The target is replication protein B from Levilactobacillus, possibly a single domain of it: MSNKKNGYSIKKIADLIGVSKMKVYRAITRNHYKEQYKVGQTLYFDETVKNLLEKELKEVSVTEDHNTEQKDYLVDELKDRVQSQQEQIVKLTRLLDQSQQLQLMAENKIKQLENKMTDEQDRKDSVEEPVQTSNVDNTVAKAERGFWSRLFKR

The starting design is a 63-residue minibinder: PNEEEVERAIEELRRAPGALAEFNRRFADYLARELRRLGESEEARRVLMEILRQALEVARQIQ

Modelled complex:
Amino acid sequence: MSNKKNGYSIKKIADLIGVSKMKVYRAITRNHYKEQYKVGQTLYFDETVKNLLEKELKEVSVTEDHNTEQKDYLVDELKDRVQSQQEQIVKLTRLLDQSQQLQLMAENKIKQLENKMTDEQDRKDSVEEPVQTSNVDNTVAKAERGFWSRLFKR
Amino acid sequence: PNEEEVERAIEELRRAPGALAEFNRRFADYLARELRRLGESEEARRVLMEILRQALEVARQIQ
């Protein structure tokens, strides 16, 4: 029989007592209460466990609620601050990625421009002259890769 | 664009405030070196100015 009519999920117990699911979960873990059965991923507890949780958490809740509400409010505020900071980090990371992509595009455009200028200026006049380092992709690429090294060293 | 216009845009990027100010300053230094190397070409100056416009737009989004 996988179906038990009066099993209590953590959510249902929390709603009946008027406390957070986390408080119910911690009380279950602290007392090592075992579920009666499981449906999917939801654990269900018998009425004995529910009554024990109700007795424990209602008595503590009456005395502790003032201080616990203040701590819960501070925890929620800290969670909101963490989420806001994470969103800011994502935005800054995206903008940094855009800036790095722009640098790579700039390096490529400058290289293409150098190749075009060399070809147009005197295409048949010369065998290309590697003495101009700006005309050699390896030299330009080496200098551009050094850009990141200079940022971290200097 | 003439060289002076490009140089002013480079300086604007170099001075841009924000979280990426160090990155933007070093990028501006790189673009300044390329301007000295290629700045006689009007096409090079157009390419550099386009790059600078995009970099400055990103810099404004960071503040």

The site lies along a helical stretch of the target from Lys91 to Met117, with Trp148 and Phe152 nearby. Leu92, Leu95 and Leu96 form a hydrophobic patch at one end. The middle mixes polar Ser99 and Gln103 with nonpolar Leu102 and Ala106, and at the far end Ile110 and Leu113 lie among charged residues. The binder meets this surface with helices 2 and 3 and the loop preceding helix 2.

All structures and effects on binding described here come from computation, not experiment. Each mutant is compared with the reference, the best design so far, which is initially the starting design.

The first mutant carries Phe23Asn in binder helix 2, and the predicted effect is large and positive. Phenylalanine lies against target Ser99, Gln100 and Trp148, whereas asparagine hydrogen-bonds to Ser99 and Gln103. Binder Leu20 also gains contact with target Leu95. The benefit could come from the new hydrogen bonds, or simply from removing a bulky, rigid ring that fits this polar stretch poorly. This mutant becomes the reference.

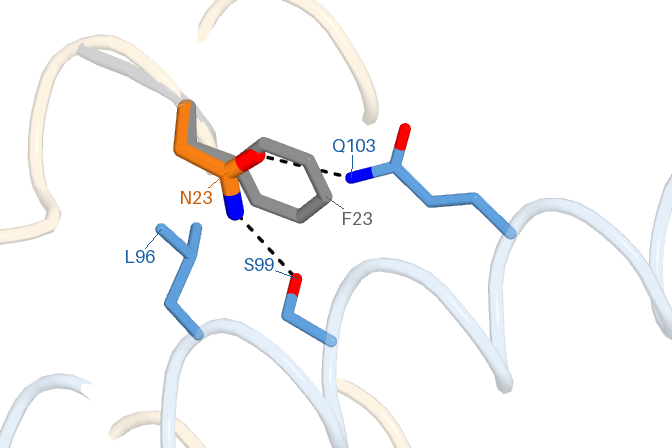
Phe23Asn beside target Leu96, Ser99 and Gln103, with the old binder overlaid on the new pose, the old side chain gray, the new one orange and target residues blue. Dashes in these pictures mark polar contacts in a single prediction; the text follows the consensus of the predictions, so the two can differ.

Leu48Phe, in helix 3, has essentially no predicted effect. Leucine only grazes target Ile110, while the larger phenylalanine rests against it. A fuller hydrophobic contact does not automatically make a better interface, and Leu48 stays.

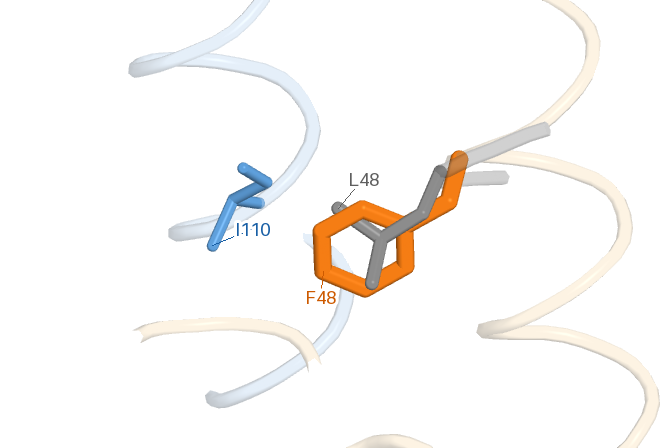
Leu48Phe beside target Ile110.

The next mutant combines Leu31Trp and Arg37Asn in helix 2 with Glu43Gln in helix 3. Its predicted effect is strongly negative. In the reference, binder Leu31 sits at the edge of target Ile110, while Arg37 and Glu43 form salt bridges with target Glu114 and Lys116, respectively. The mutant cannot be placed reliably on the target, so its contacts are unknown. Neutral amides would give up the charge pairing and tryptophan may be too large, but these causes cannot be separated.

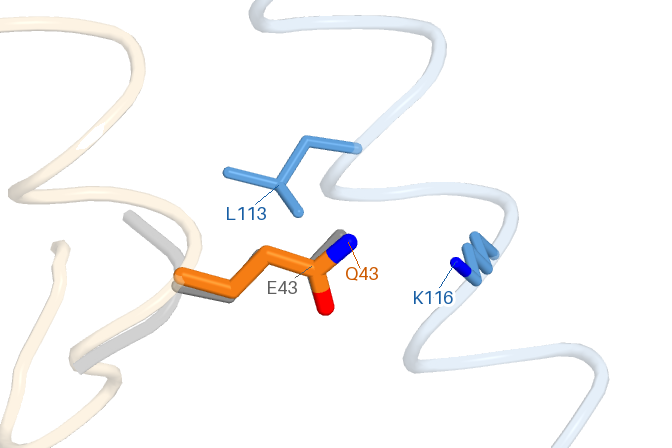
Glu43Gln near target Leu113 and Lys116, with the mutant overlaid on the reference pose.

For Glu3Leu in helix 1, the prediction is neutral. Neither side chain makes lasting contact with the target. Elsewhere, binder Ser41 and Leu48 pick up contacts with target Met117 and Ile110, without evident benefit, and the substitution is not kept.

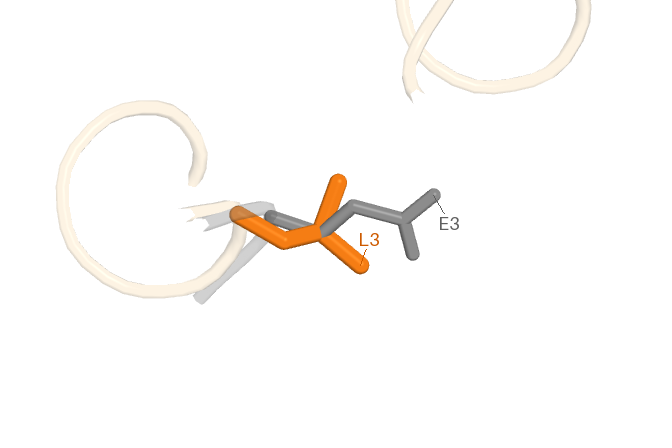
Glu3Leu, with no target residue close enough to draw.

Asn23Met and Phe27Thr in helix 2, together with Val58Tyr in helix 3, have a large negative predicted effect. In the reference, Asn23 makes its hydrogen bonds, Phe27 covers target Gln103 and Ala106, and Val58 brushes target Leu95 and Gln98. No dependable model of the mutant complex emerges. Small, β-branched threonine could leave a gap where the ring lies, although no one substitution can be blamed from this combination.

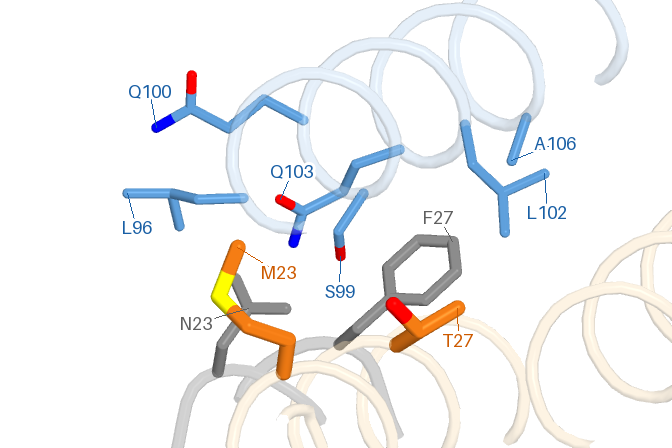
Asn23Met and Phe27Thr with target Leu96, Ser99, Gln100, Leu102, Gln103 and Ala106.

With Leu31Arg alone, the predicted effect is also strongly negative. Leucine makes only marginal contact with target Ile110, and the mutant's position on the target is uncertain, so the contacts explain little. Leu31 may support the packing of the binder's own helices, or a charge may be costly to accommodate beside the hydrophobic interface.

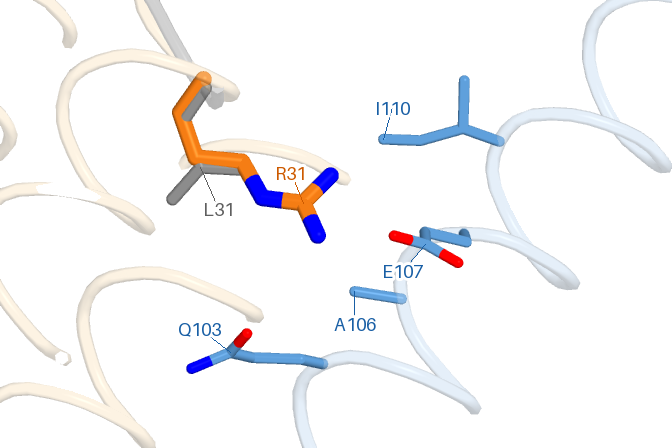
Leu31Arg overlaid on the reference pose, near target Gln103, Ala106, Glu107 and Ile110.

Ala55Val adds two methyl groups in helix 3, and a large negative effect is predicted. Both residues just reach target Leu102, so the local contact does not account for the drop. Farther away, binder Asn23 loses its hydrogen bond to target Gln103, which may signal a shift in packing. Valine is bulkier and less favorable in a helix than alanine, and either property could matter.

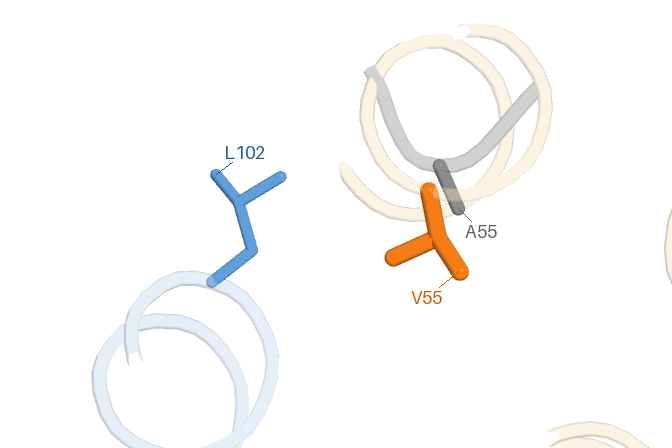
Ala55Val beside target Leu102.

Another mutant joins Asn23Phe to the helix 3 substitutions Glu43Thr and Val47Ile. The predicted effect is negative by a wide margin. In the reference, Glu43 pairs with target Lys116 and touches Leu113, while Val47 lies against target Lys109 and Leu113. The new contacts cannot be modelled with confidence. Restoring Phe23 reverses the earlier gain and probably contributes, but the lost charge at 43 and added bulk at 47 may do so too.

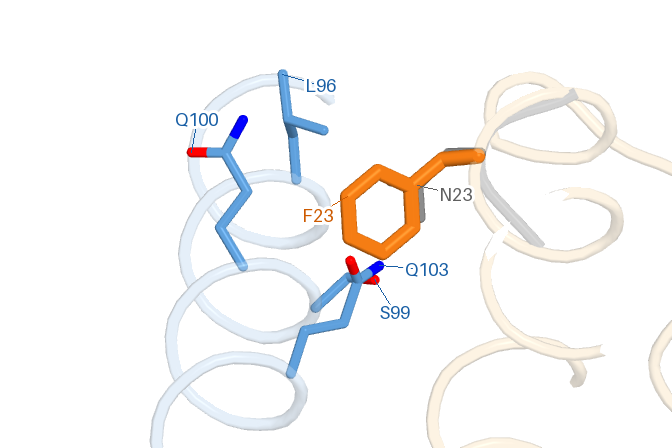
Asn23Phe overlaid on the reference pose, with target Leu96, Ser99, Gln100 and Gln103.

Near the end of helix 3, Gln61Tyr has a negative predicted effect. Glutamine rests on target Leu95, whereas tyrosine meets target Phe152. Binder Leu48 gains contact with target Ile110, and the hydrogen bond from Asn23 to target Gln103 disappears. The aromatic contact seems a poor exchange for the original seating on the leucine patch, so Gln61 stays.

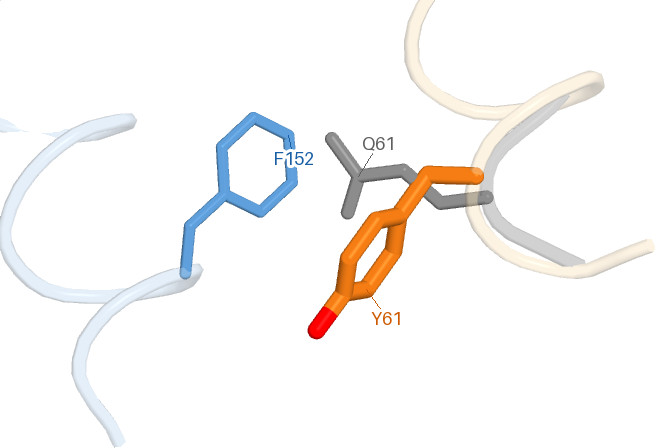
Gln61Tyr and target Phe152, with the old binder overlaid on the new pose.

Val58Arg leaves predicted binding about the same. Where valine scarcely reaches the target, arginine hydrogen-bonds to the backbone of Leu95 and lies along Leu102. Binder Ser41 and Leu48 gain contacts as well, but Gln54 loses target Leu102 and Gln61 loses target Leu95. The gains and losses plausibly cancel, which is why a new contact must be judged together with its neighbors.

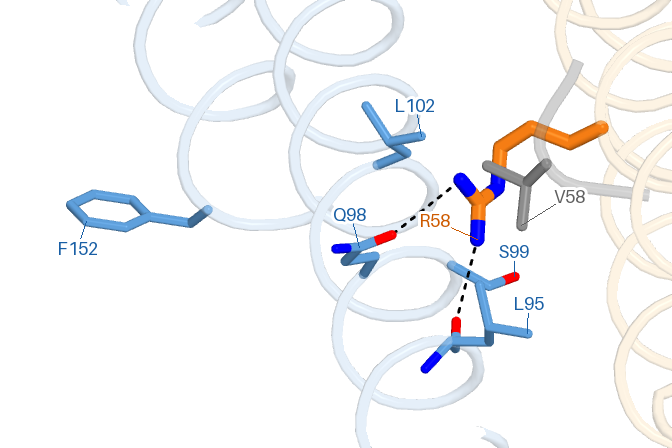
Val58Arg among target Leu95, Gln98, Ser99, Leu102 and Phe152.

Leu20Ile in the loop is next combined with Glu34Asp and Arg37Pro in helix 2, with a strongly negative predicted effect. In the reference, Leu20 covers target Leu95 and Leu96, Glu34 leans on target Ile110, and Arg37 pairs with target Glu114. The mutant has no trustworthy bound arrangement. Proline is a reasonable suspect because it removes the charge and interrupts helical hydrogen bonding, though its effect is not isolated.

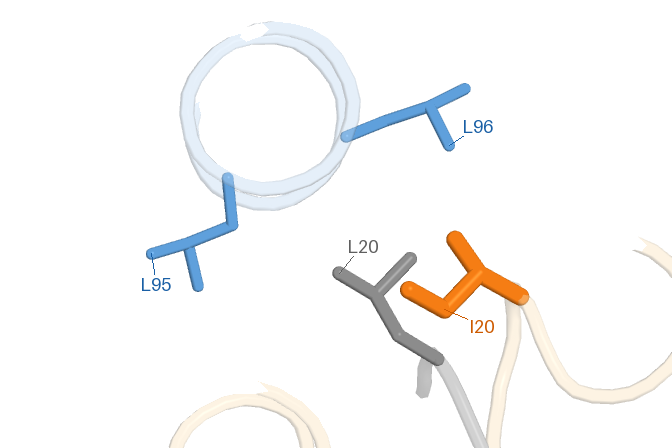
Leu20Ile beside target Leu95 and Leu96.

The predicted effect of Phe27Pro on its own is large and negative. Phenylalanine lies over target Gln103 and Ala106 at the center of the site, and with proline the binder's placement becomes unreliable. The substitution removes a broad packing surface and probably distorts helix 2, so it cannot tell us how much the ring alone is worth.

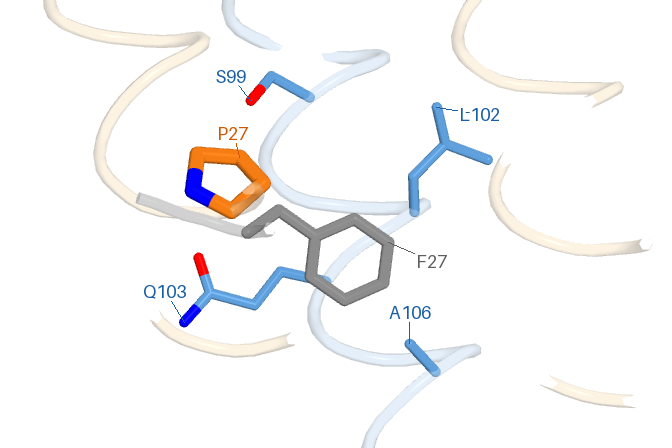
Phe27Pro with target Ser99, Leu102, Gln103 and Ala106.

One turn along the same helix, Tyr30Arg is predicted to be neutral. Tyrosine lies against target Glu107 and Ile110, while arginine forms a salt bridge with Glu107. Charge pairing appears able to stand in for packing here, and the reference keeps its tyrosine.

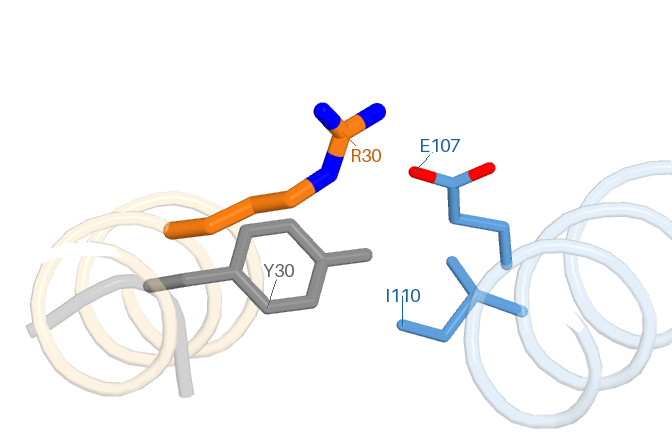
Tyr30Arg beside target Glu107 and Ile110.

Val58Ile gives a positive predicted effect. The glancing contacts of valine with target Leu95 and Gln98 become close packing against Leu95, Gln98 and Ser99. One extra methylene group seems to fill the available space, and unlike arginine it does so without costing neighboring contacts. The new reference carries Phe23Asn and Val58Ile.

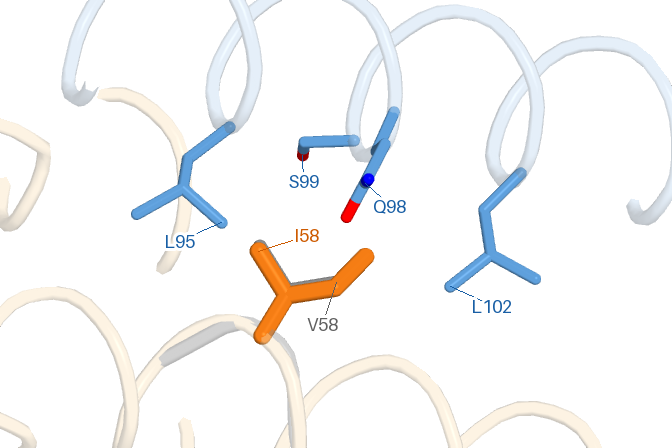
Val58Ile among target Leu95, Gln98, Ser99 and Leu102, with the old binder overlaid on the new pose.

The next mutant has Glu34Ala in helix 2, Glu40Gly in the following loop and Ile62Ala in helix 3. Together their predicted effect is positive. Ala34 keeps the contact with target Ile110, Gly40 gives up a faint one with target Phe152, and Ala62 only skims target Leu92 and Leu95, where isoleucine sits firmly on Leu95. Meanwhile, binder Asn23 gains packing against target Leu96, and Leu38 against target Leu113 and Glu114.

Smaller side chains may let the binder settle more closely. Removing Glu34 may also ease repulsion, since it lies near target Glu114 in the starting design. None of the substitutions can take the credit alone, and all three enter the reference.

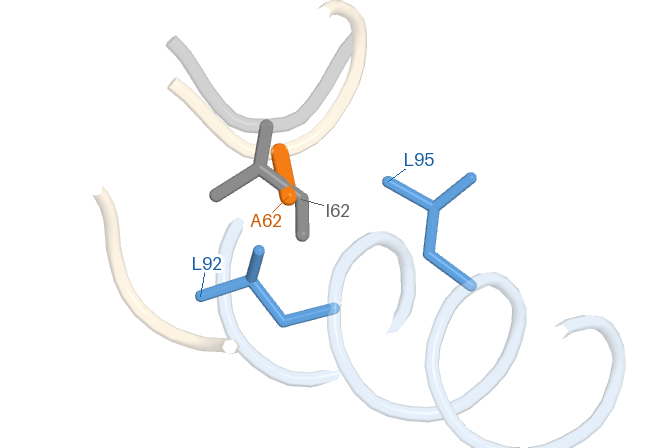
Ile62Ala near target Leu92 and Leu95, with the old binder overlaid on the new pose.

Glu3Lys and Glu4Ser in helix 1, with Asp29Glu in helix 2, produce no appreciable predicted change. None of these positions engages the target steadily before or after, which probably explains why even a charge reversal is tolerated. The reference stands.

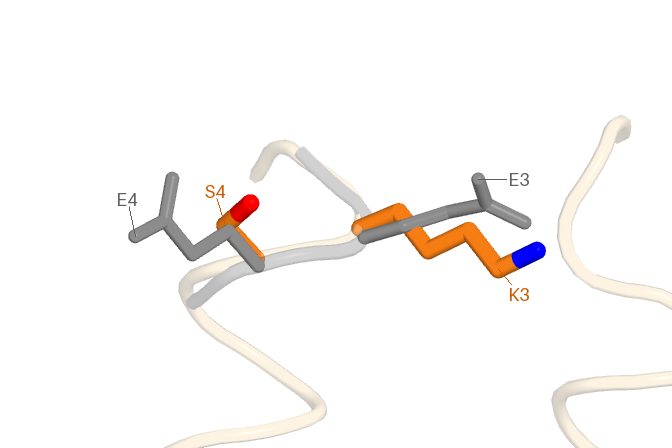
Glu3Lys and Glu4Ser, with no target residue near enough to show.

Asn23Met, now tested alone, has a neutral predicted effect. Methionine cannot reproduce asparagine's hydrogen bonds to target Ser99 and Gln103, but it lies against Leu96 and Gln103. A flexible nonpolar side chain apparently serves about as well, though it is not carried forward.

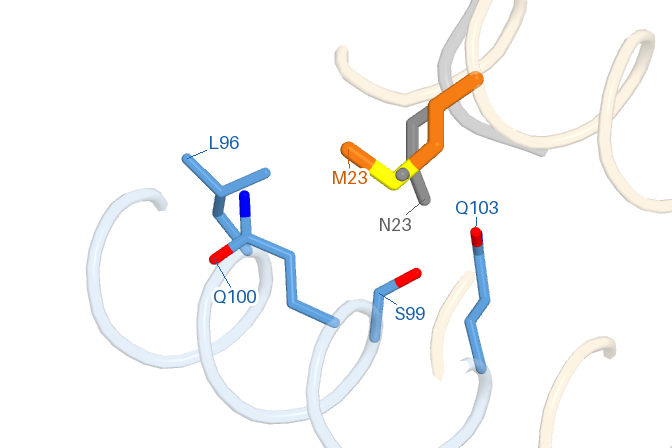
Asn23Met with target Leu96, Ser99, Gln100 and Gln103.

In the loop between helices 2 and 3, Gly40Asp makes little difference to predicted binding. Neither residue holds a contact with the target. Gly40 stays, but the result suggests that neither glycine's flexibility nor the absence of a negative charge is essential here.

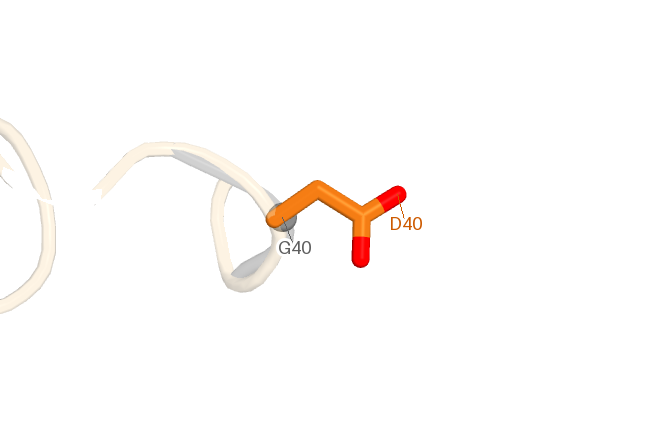
Gly40Asp, with no target residue within drawing distance.

For Asn23Leu, the predicted effect is again neutral. Leucine makes only light contact with target Leu96, Ser99 and Gln103, the hydrogen bonds are gone, and binder Phe27 loses contact with target Leu102. Since methionine and leucine both match asparagine in this background, the original gain at position 23 probably owes more to removing phenylalanine than to adding hydrogen bonds.

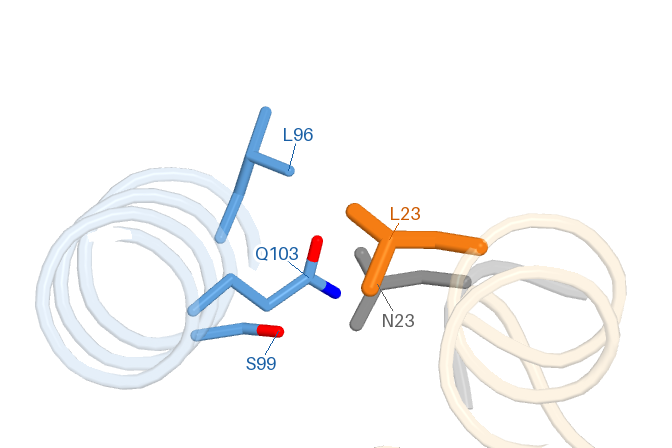
Asn23Leu beside target Leu96, Ser99 and Gln103.

The best design overall carries Phe23Asn, Glu34Ala, Glu40Gly, Val58Ile and Ile62Ala, with a large positive predicted effect relative to the start and a confidently modelled interface. Its sequence is: PNEEEVERAIEELRRAPGALAENNRRFADYLARALRRLGGSEEARRVLMEILRQALEIARQAQ

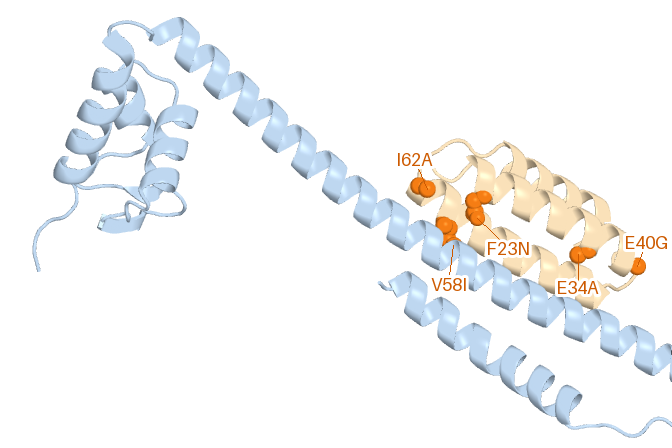
The whole final complex, with the target pale blue, the binder pale orange and the side chains that differ from the start as orange spheres.

The predictions favor a binder that follows the target helix with closely fitting side chains. At the target's leucine patch, binder Ala19, Leu20, Ile58 and Gln61 carry the interface, with isoleucine preferred to valine at 58 and glutamine to tyrosine at 61. In the middle, binder position 23 suits a medium-sized, nonaromatic residue such as asparagine, methionine or leucine, while Phe27, Ile51 and Gln54 cover the surface around target Leu102 and Ala106. Position 30 accepts tyrosine or arginine opposite target Glu107.

At the far end, binder Leu38, Val47 and Leu48 supply hydrophobic packing, and Arg37 and Glu43 complement target Glu114 and Lys116, although neither salt bridge is tested alone. Small residues at binder positions 34, 40 and 62 are favored as a set, while the tested positions away from the target tolerate change. The predictions argue against phenylalanine at 23, arginine at 31, valine in place of Ala55 and proline within helix 2. Positions 31 and 55 deserve particular care, because a residue that hardly meets the target can still matter greatly to predicted binding.